Reshaping a minibinder for an RNA 2',3'-cyclic phosphodiesterase

The starting design was a 65-residue minibinder, modelled with its second helix and C-terminal tail lying across a mostly strand-built face of the RNA 2',3'-cyclic phosphodiesterase from Maribellus. All structures and effects on binding described here were computed, and none was measured.

Target sequence: MNSSSNIRTFIAVKIKPEPELVNLLHNCRDVFEGEAIKWVEENNLHLTLKFLGETSPAQIQEVKNCIENSGAKYSSFVFQLNGLGYFESKGQPRVLFSGIRNFEQMKLFVADLEACLNNLGFEKENREFKPHLTIGRIKFLKDKRRFYRFVEEYKNQTFQIITVTGIVFYQSILKTNRPQYIPLHVVQLNS

Starting binder: DLDELLDLAERYYGNDFYIDISSSSSSDDDGVIITIYTSSGKYSKTKIYNEDQLWDALDEYFYNI

Computed backbone of the complex, before any changes:
């Protein structure tokens, strides 16, 4: 059994927040002070392209090769962080996020990457491609109506325009309170 | 403590999955291995030591956070 040497991994774009996004994050924390929400720290902001999960030592190098191969085919691309949204389960909001617009190039890149990863045994995503920037994870909301109104207020606002120049292969290490993310590899896209 | 973790997972993520739980390989390691199965056959394995780690692992798997 090799599971003790496996690590959790994912592939993402690192997000460095600019002032307008930083202001949104602070406003969210202020408005929802007292709610049971685990907020994402600024230095951990990222947009997940593919969650791989359990990854063996042999697979780590093969995943790096997939990212390099896909990266060599694509130029830097742009997308917008736009609007607030949420995921829910059983009628309860669980994840607050910023949505993404203008992500066609990202979608093409992810499709190419997934084809390579599928040959390694990582299943393709069956759900609609819905890229998002997670801002907070919700354990419980005392005031759901306020939450829905707040999200609606921001449904059309652009928070930041991101130029993607690099793709990061991360290890996720589950710590006592929150994950630690360790970059294993960075691939630069073509100019 | 396992029953409490399973109740949280069901409440948080609904009925479209199955979670199997097994002990760690040694008596000195009190971690619990969770394996997530879905109707599509997709699964994930991870070792956790507390409720926050369970929540983090499931969010990574289900919501790509």

The binder's D52, D56, D59 and E60 formed salt bridges along a basic stretch made of the target's K139, K38, R137 and R8. The binder's W55, Y61 and Y63 supplied aromatic contacts, and its tail made backbone hydrogen bonds. Below, replaced residues are always the binder's, and the residues they touch are the target's.

The first step combined T46G, D56W and N64W. T46 had hydrogen-bonded to R8, D56 had paired with K38 and R137, and N64 had lain against T48. The modelled interaction got much weaker, with no reliable placement of the binder. Lost charge pairing, added bulk or a glycine loosening a strand could each have contributed.

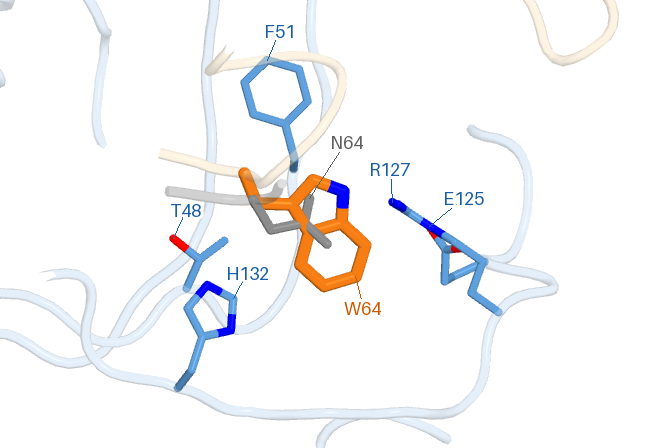
N64W near the target's T48, F51 and H132, with the old side chain gray, the new one orange and target residues blue. Each close-up shows one of several predicted models, with close polar atoms joined by dashes; the text counts only contacts that most of the models share.

Next came D56A, again at the partner of K38 and R137, and Y61I, at a residue resting on F51. The predicted effect was negative. I61 still reached F51, while A56 touched L174 and formed no salt bridges, which suggests that the missing carboxylate was part of the cost.

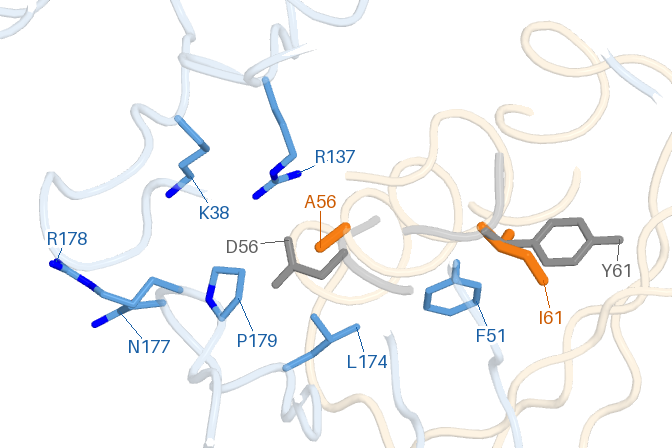
D56A and Y61I with the target's K38, F51, R137 and L174.

L6K, Y43I and I48V followed. Neither L6 nor Y43 had a lasting target contact, and I48 only grazed L174. This design was expected to be a stronger binder and became the parent sequence. The new side chains engaged the target no more than the old, so direct contacts did not explain the gain. Elsewhere, the binder's E10, Y12 and D52 picked up K90, K139 and N177, respectively, perhaps through a small adjustment of the fold.

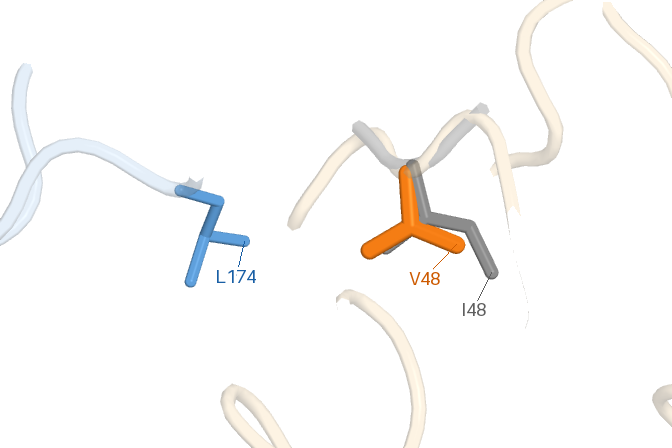
I48V beside the target's L174.

The fourth step made Y12Q, K45M and E60Q. Y12 had touched S89, R94 and K139, K45 had brushed E54, and E60 had paired with R8 while contacting F51 and S172. The result was inferior by the score, and the parent sequence stayed. M45 settled against E54, but Q12 kept only the backbone bond to S89. Q60 preserved much of its predecessor's contact, though a neutral hydrogen bond to R8 may have been a poor substitute for a salt bridge.

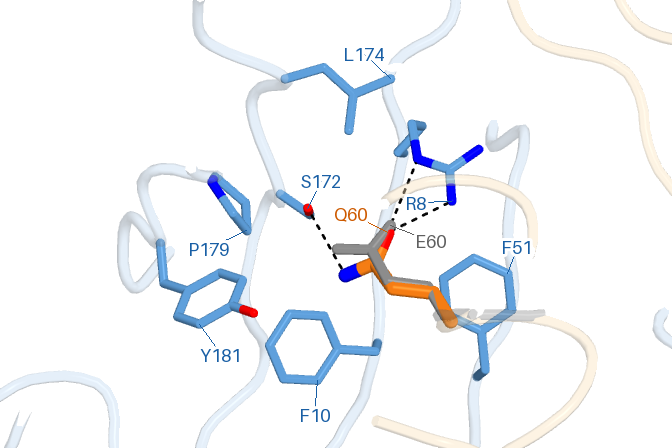
E60Q among the target's R8, F51 and S172.

In the step with E10D, E60I and N64R, the outgoing residues were a backbone partner of K90, the acid facing R8, and a tail residue bonded to T48 and H132. By the model, this variant was far less likely to bind. The binder shifted, D10 lost its contact, I60 met F10 and F51, and R64 paired with E114. That new salt bridge apparently could not make up for the lost anchors.

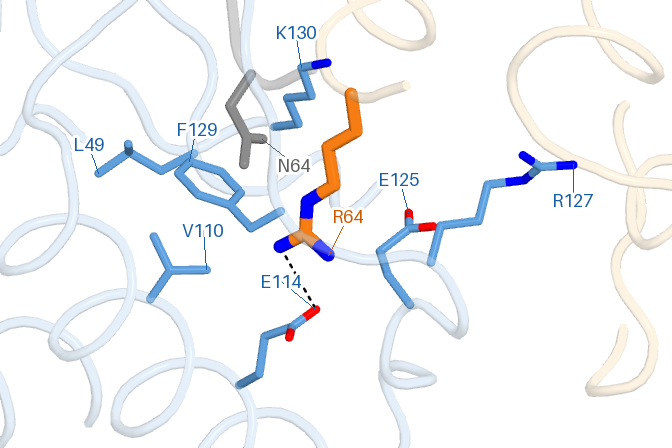
N64R in superposed binders, near the target's E114, E125 and F129.

K42L, N50K and N64S were then tried together. K42 had contacted G121 and E123, N50 the backbone of T176, and N64 both T48 and H132. The predicted effect was strongly negative, and the model could not settle on a binding arrangement. Disturbing polar contacts in separate loops may have been too much at once.

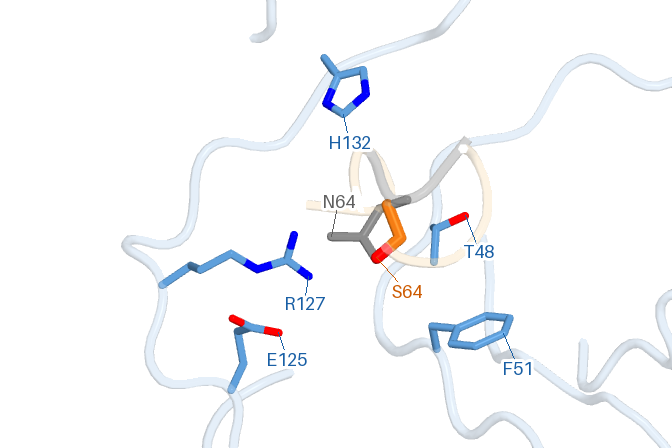
N64S near the target's T48 and H132.

The seventh step introduced N50Y, D52T and E60Y. Besides the bond from N50 to T176, it involved the salt bridges from D52 to K38 and K139 and from E60 to R8. A much weaker binder was expected, and its position was uncertain. Removing acids at both ends of the helix plausibly spoiled the match to this basic surface.

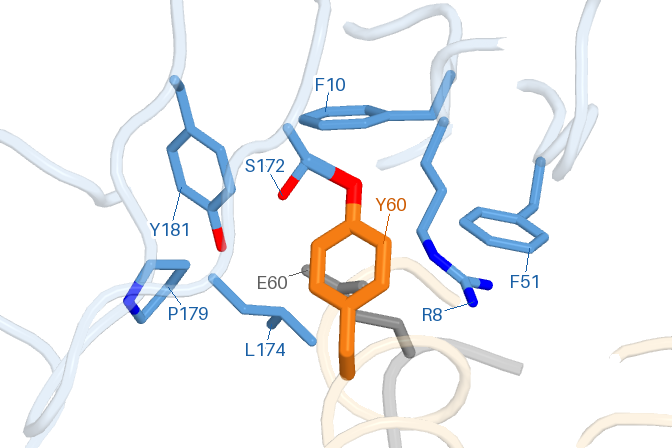
E60Y with the target's R8, F10, F51 and S172.

R11Q, Q53W and I65S came next. R11 had only skimmed K90 and R94, Q53 had lain along L174 and K175, and I65 had nestled against T134 and R137 with its backbone bonded to H46. The design was far inferior by the score. In a shifted pose, Q11 reached F87 and E88 and W53 extended to T176, but S65 made only faint contacts. Serine was probably too small and polar to hold the tail as isoleucine had.

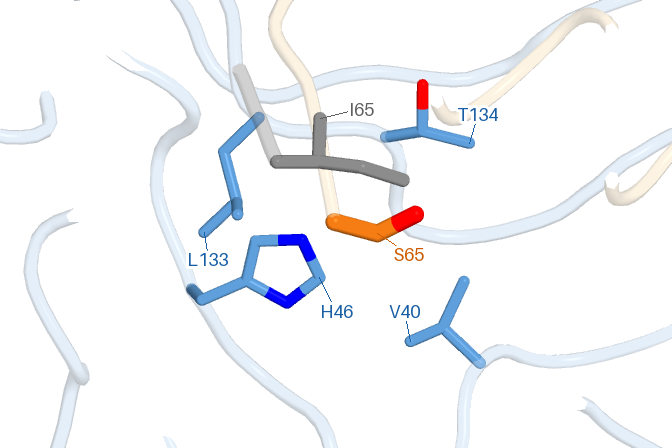
I65S in superposed binders, near the target's V40, H46, L133 and T134.

Another step joined E10F and A57M with E60Y. E10 had bonded to K90 through its backbone, A57 had touched R8 and L174, and E60 had paired with R8. The modelled interaction weakened sharply, leaving no dependable pose. The lost salt bridge was again a suspect, although the other replacements could not be cleared.

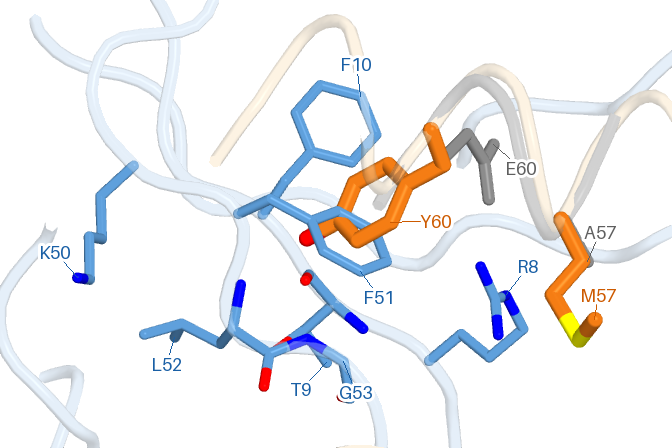
E60Y and A57M overlaid on the parent's pose, near the target's R8, F10 and F51.

The tenth step, E60R with Y61A, changed the partner of R8 and the neighboring ring on F51. The model judged binding much less likely and offered no trustworthy complex. Arginine facing arginine would be expected to repel, and alanine could cover little of F51.

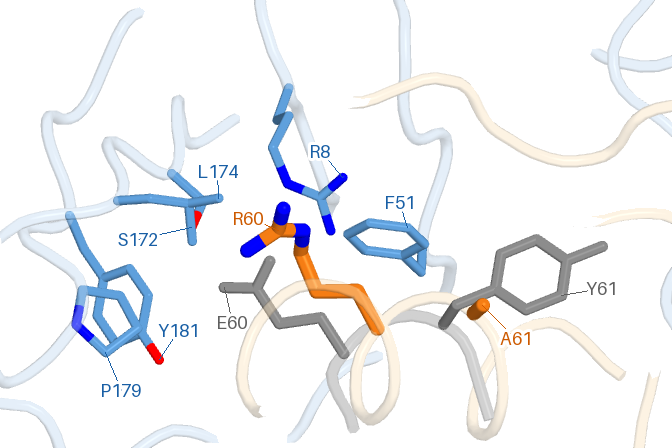
E60R and Y61A overlaid on the parent's pose, near the target's R8, F51 and S172.

E10F returned alongside F62M and Y63H. E10 and F62 had made backbone bonds to K90 and R127, while Y63 had sat against F87, R94 and V95 and bonded to H132. The predicted effect was negative. The binder moved, leaving F10 without a steady partner, M62 just within reach of H132, and H63 against T48 and F51. The smaller, more polar histidine may have fitted the tyrosine's site poorly.

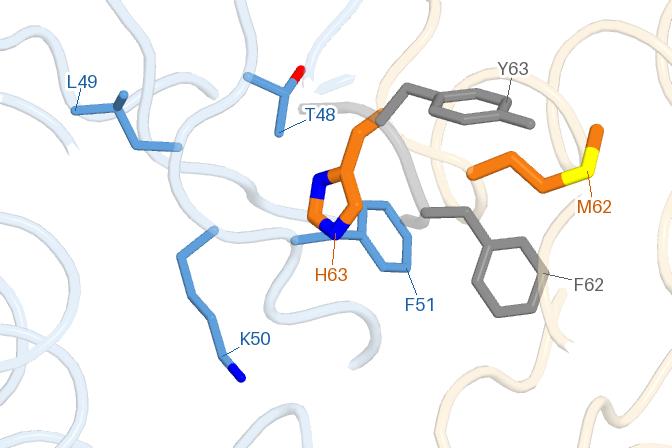
Y63H and F62M in superposed binders, near the target's T48 and F51.

Y63H was also paired with E60L, replacing the ring beside F87 and V95 and the acid beside R8. This variant was expected to be a weaker binder. The pose changed here too: L60 touched F10, H46 and F51, and H63 kept the backbone bond to H132 but lay against T48. The added hydrophobic contact seemed insufficient to offset the lost salt bridge and aromatic fit.

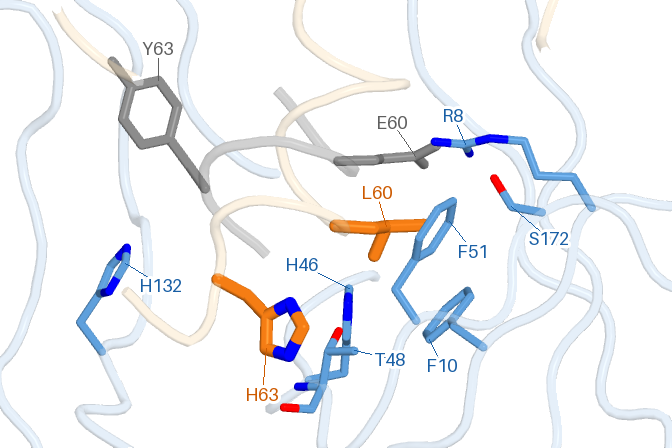
E60L and Y63H with the target's R8, F10, H46, T48 and H132.

Then came G14N, S40Y and A57P. G14 had been on the fringe of K90, S40 had hydrogen-bonded to E123, and A57 had touched L174 and bonded to R8 through its backbone. The modelled interaction became far weaker, and no arrangement was convincing. Proline within the main binding helix was a likely cause, since it interrupts helical hydrogen bonding.

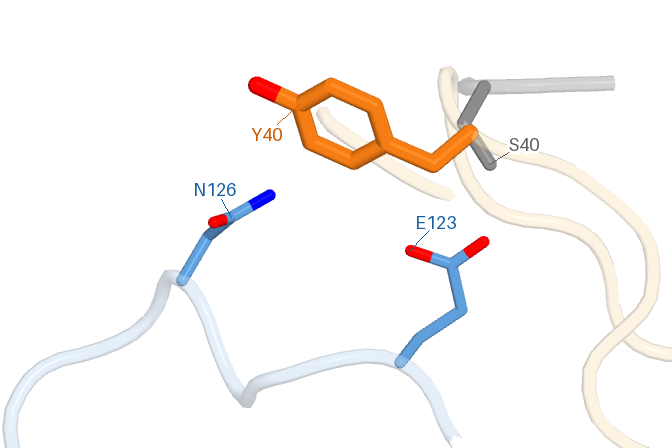
S40Y near the target's E123 and N126.

The fourteenth step made R11I, Y13E and A57L. R11 had hovered near K90 and R94, Y13 had no regular partner, and A57 had contacted R8 and L174. By the model, this design was more likely to bind, and it took over as the parent sequence. I11 rested on R94 and bonded to S89 through its backbone, contacts that the binder's Y12 gave up. E13 lightly touched K90, and L57 leaned on R8. Less positive charge near K90 and R94 may have helped, as may the new packing, but the effects could not be separated.

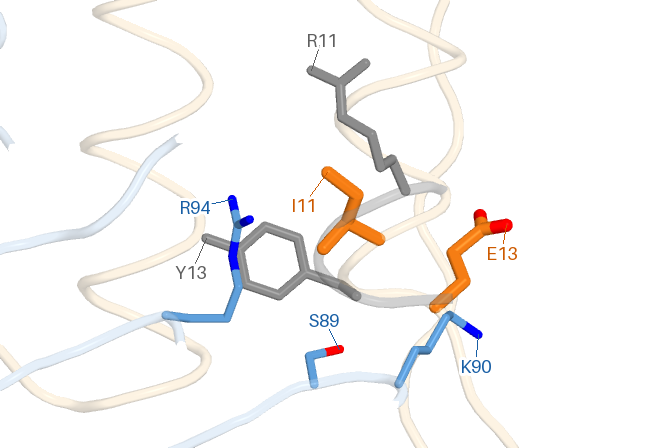
R11I and Y13E near the target's S89, K90 and R94.

S40K and F62V were made on that parent. S40 had hydrogen-bonded to E123, and the backbone of F62 to R127. The modelled interaction got stronger, and both replacements were kept. V62 retained the backbone bond, K40 only brushed E123, and the binder's S44 gained a hydrogen bond to E54. A lysine near an acidic loop might have been favorable, though these contacts left the gain largely unexplained.

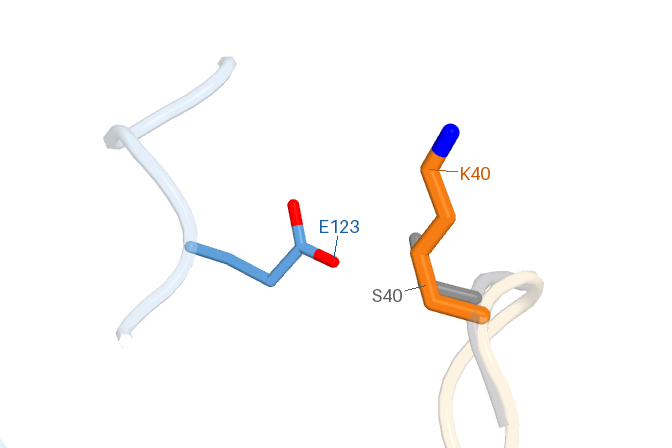
S40K beside the target's E123.

That design was the best overall, carrying L6K, R11I, Y13E, S40K, Y43I, I48V, A57L and F62V. It was far superior to the start by the score, and its interface was predicted with confidence.

Final binder: DLDELKDLAEIYEGNDFYIDISSSSSSDDDGVIITIYTSKGKISKTKVYNEDQLWDLLDEYVYNI

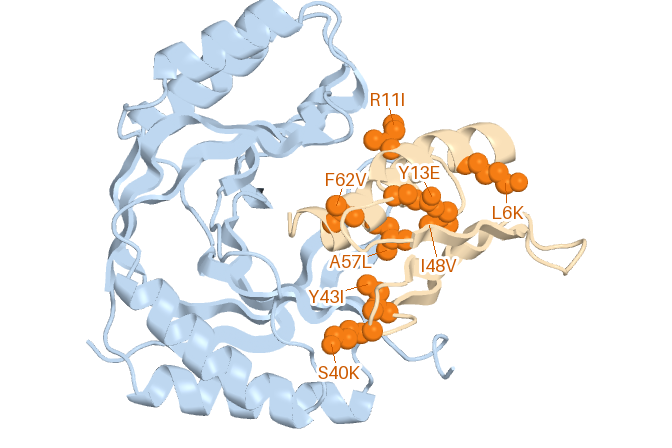
The final complex, with the target pale blue, the binder pale orange and side chains that differ from the start as orange spheres.

Because replacements always came in groups, the lessons are inferences. The predictions favored an acidic binder helix: E51 facing the target's K139, D52 and D56 facing K38, D56 and D59 facing R137, and E60 facing R8. Every variant that replaced E60 was predicted to bind less well. Around these charges, the favored design kept large aromatic side chains, with W55 against the target's K38 and R137 to K139, Y61 on F51, and Y63 against F87, R94 and V95. It placed aliphatic ones at I11, L57 and I65, against the target's R94, R8 and T134, respectively.

The predictions argued against neutralizing or reversing the helix's acids, shrinking Y61, Y63 or I65, and putting proline in that helix. Variants replacing the binder's N64 also fared badly, although it was not among the final design's main contacts. The predicted gains came from leaving the acidic and aromatic anchors in place and adjusting the positions around them.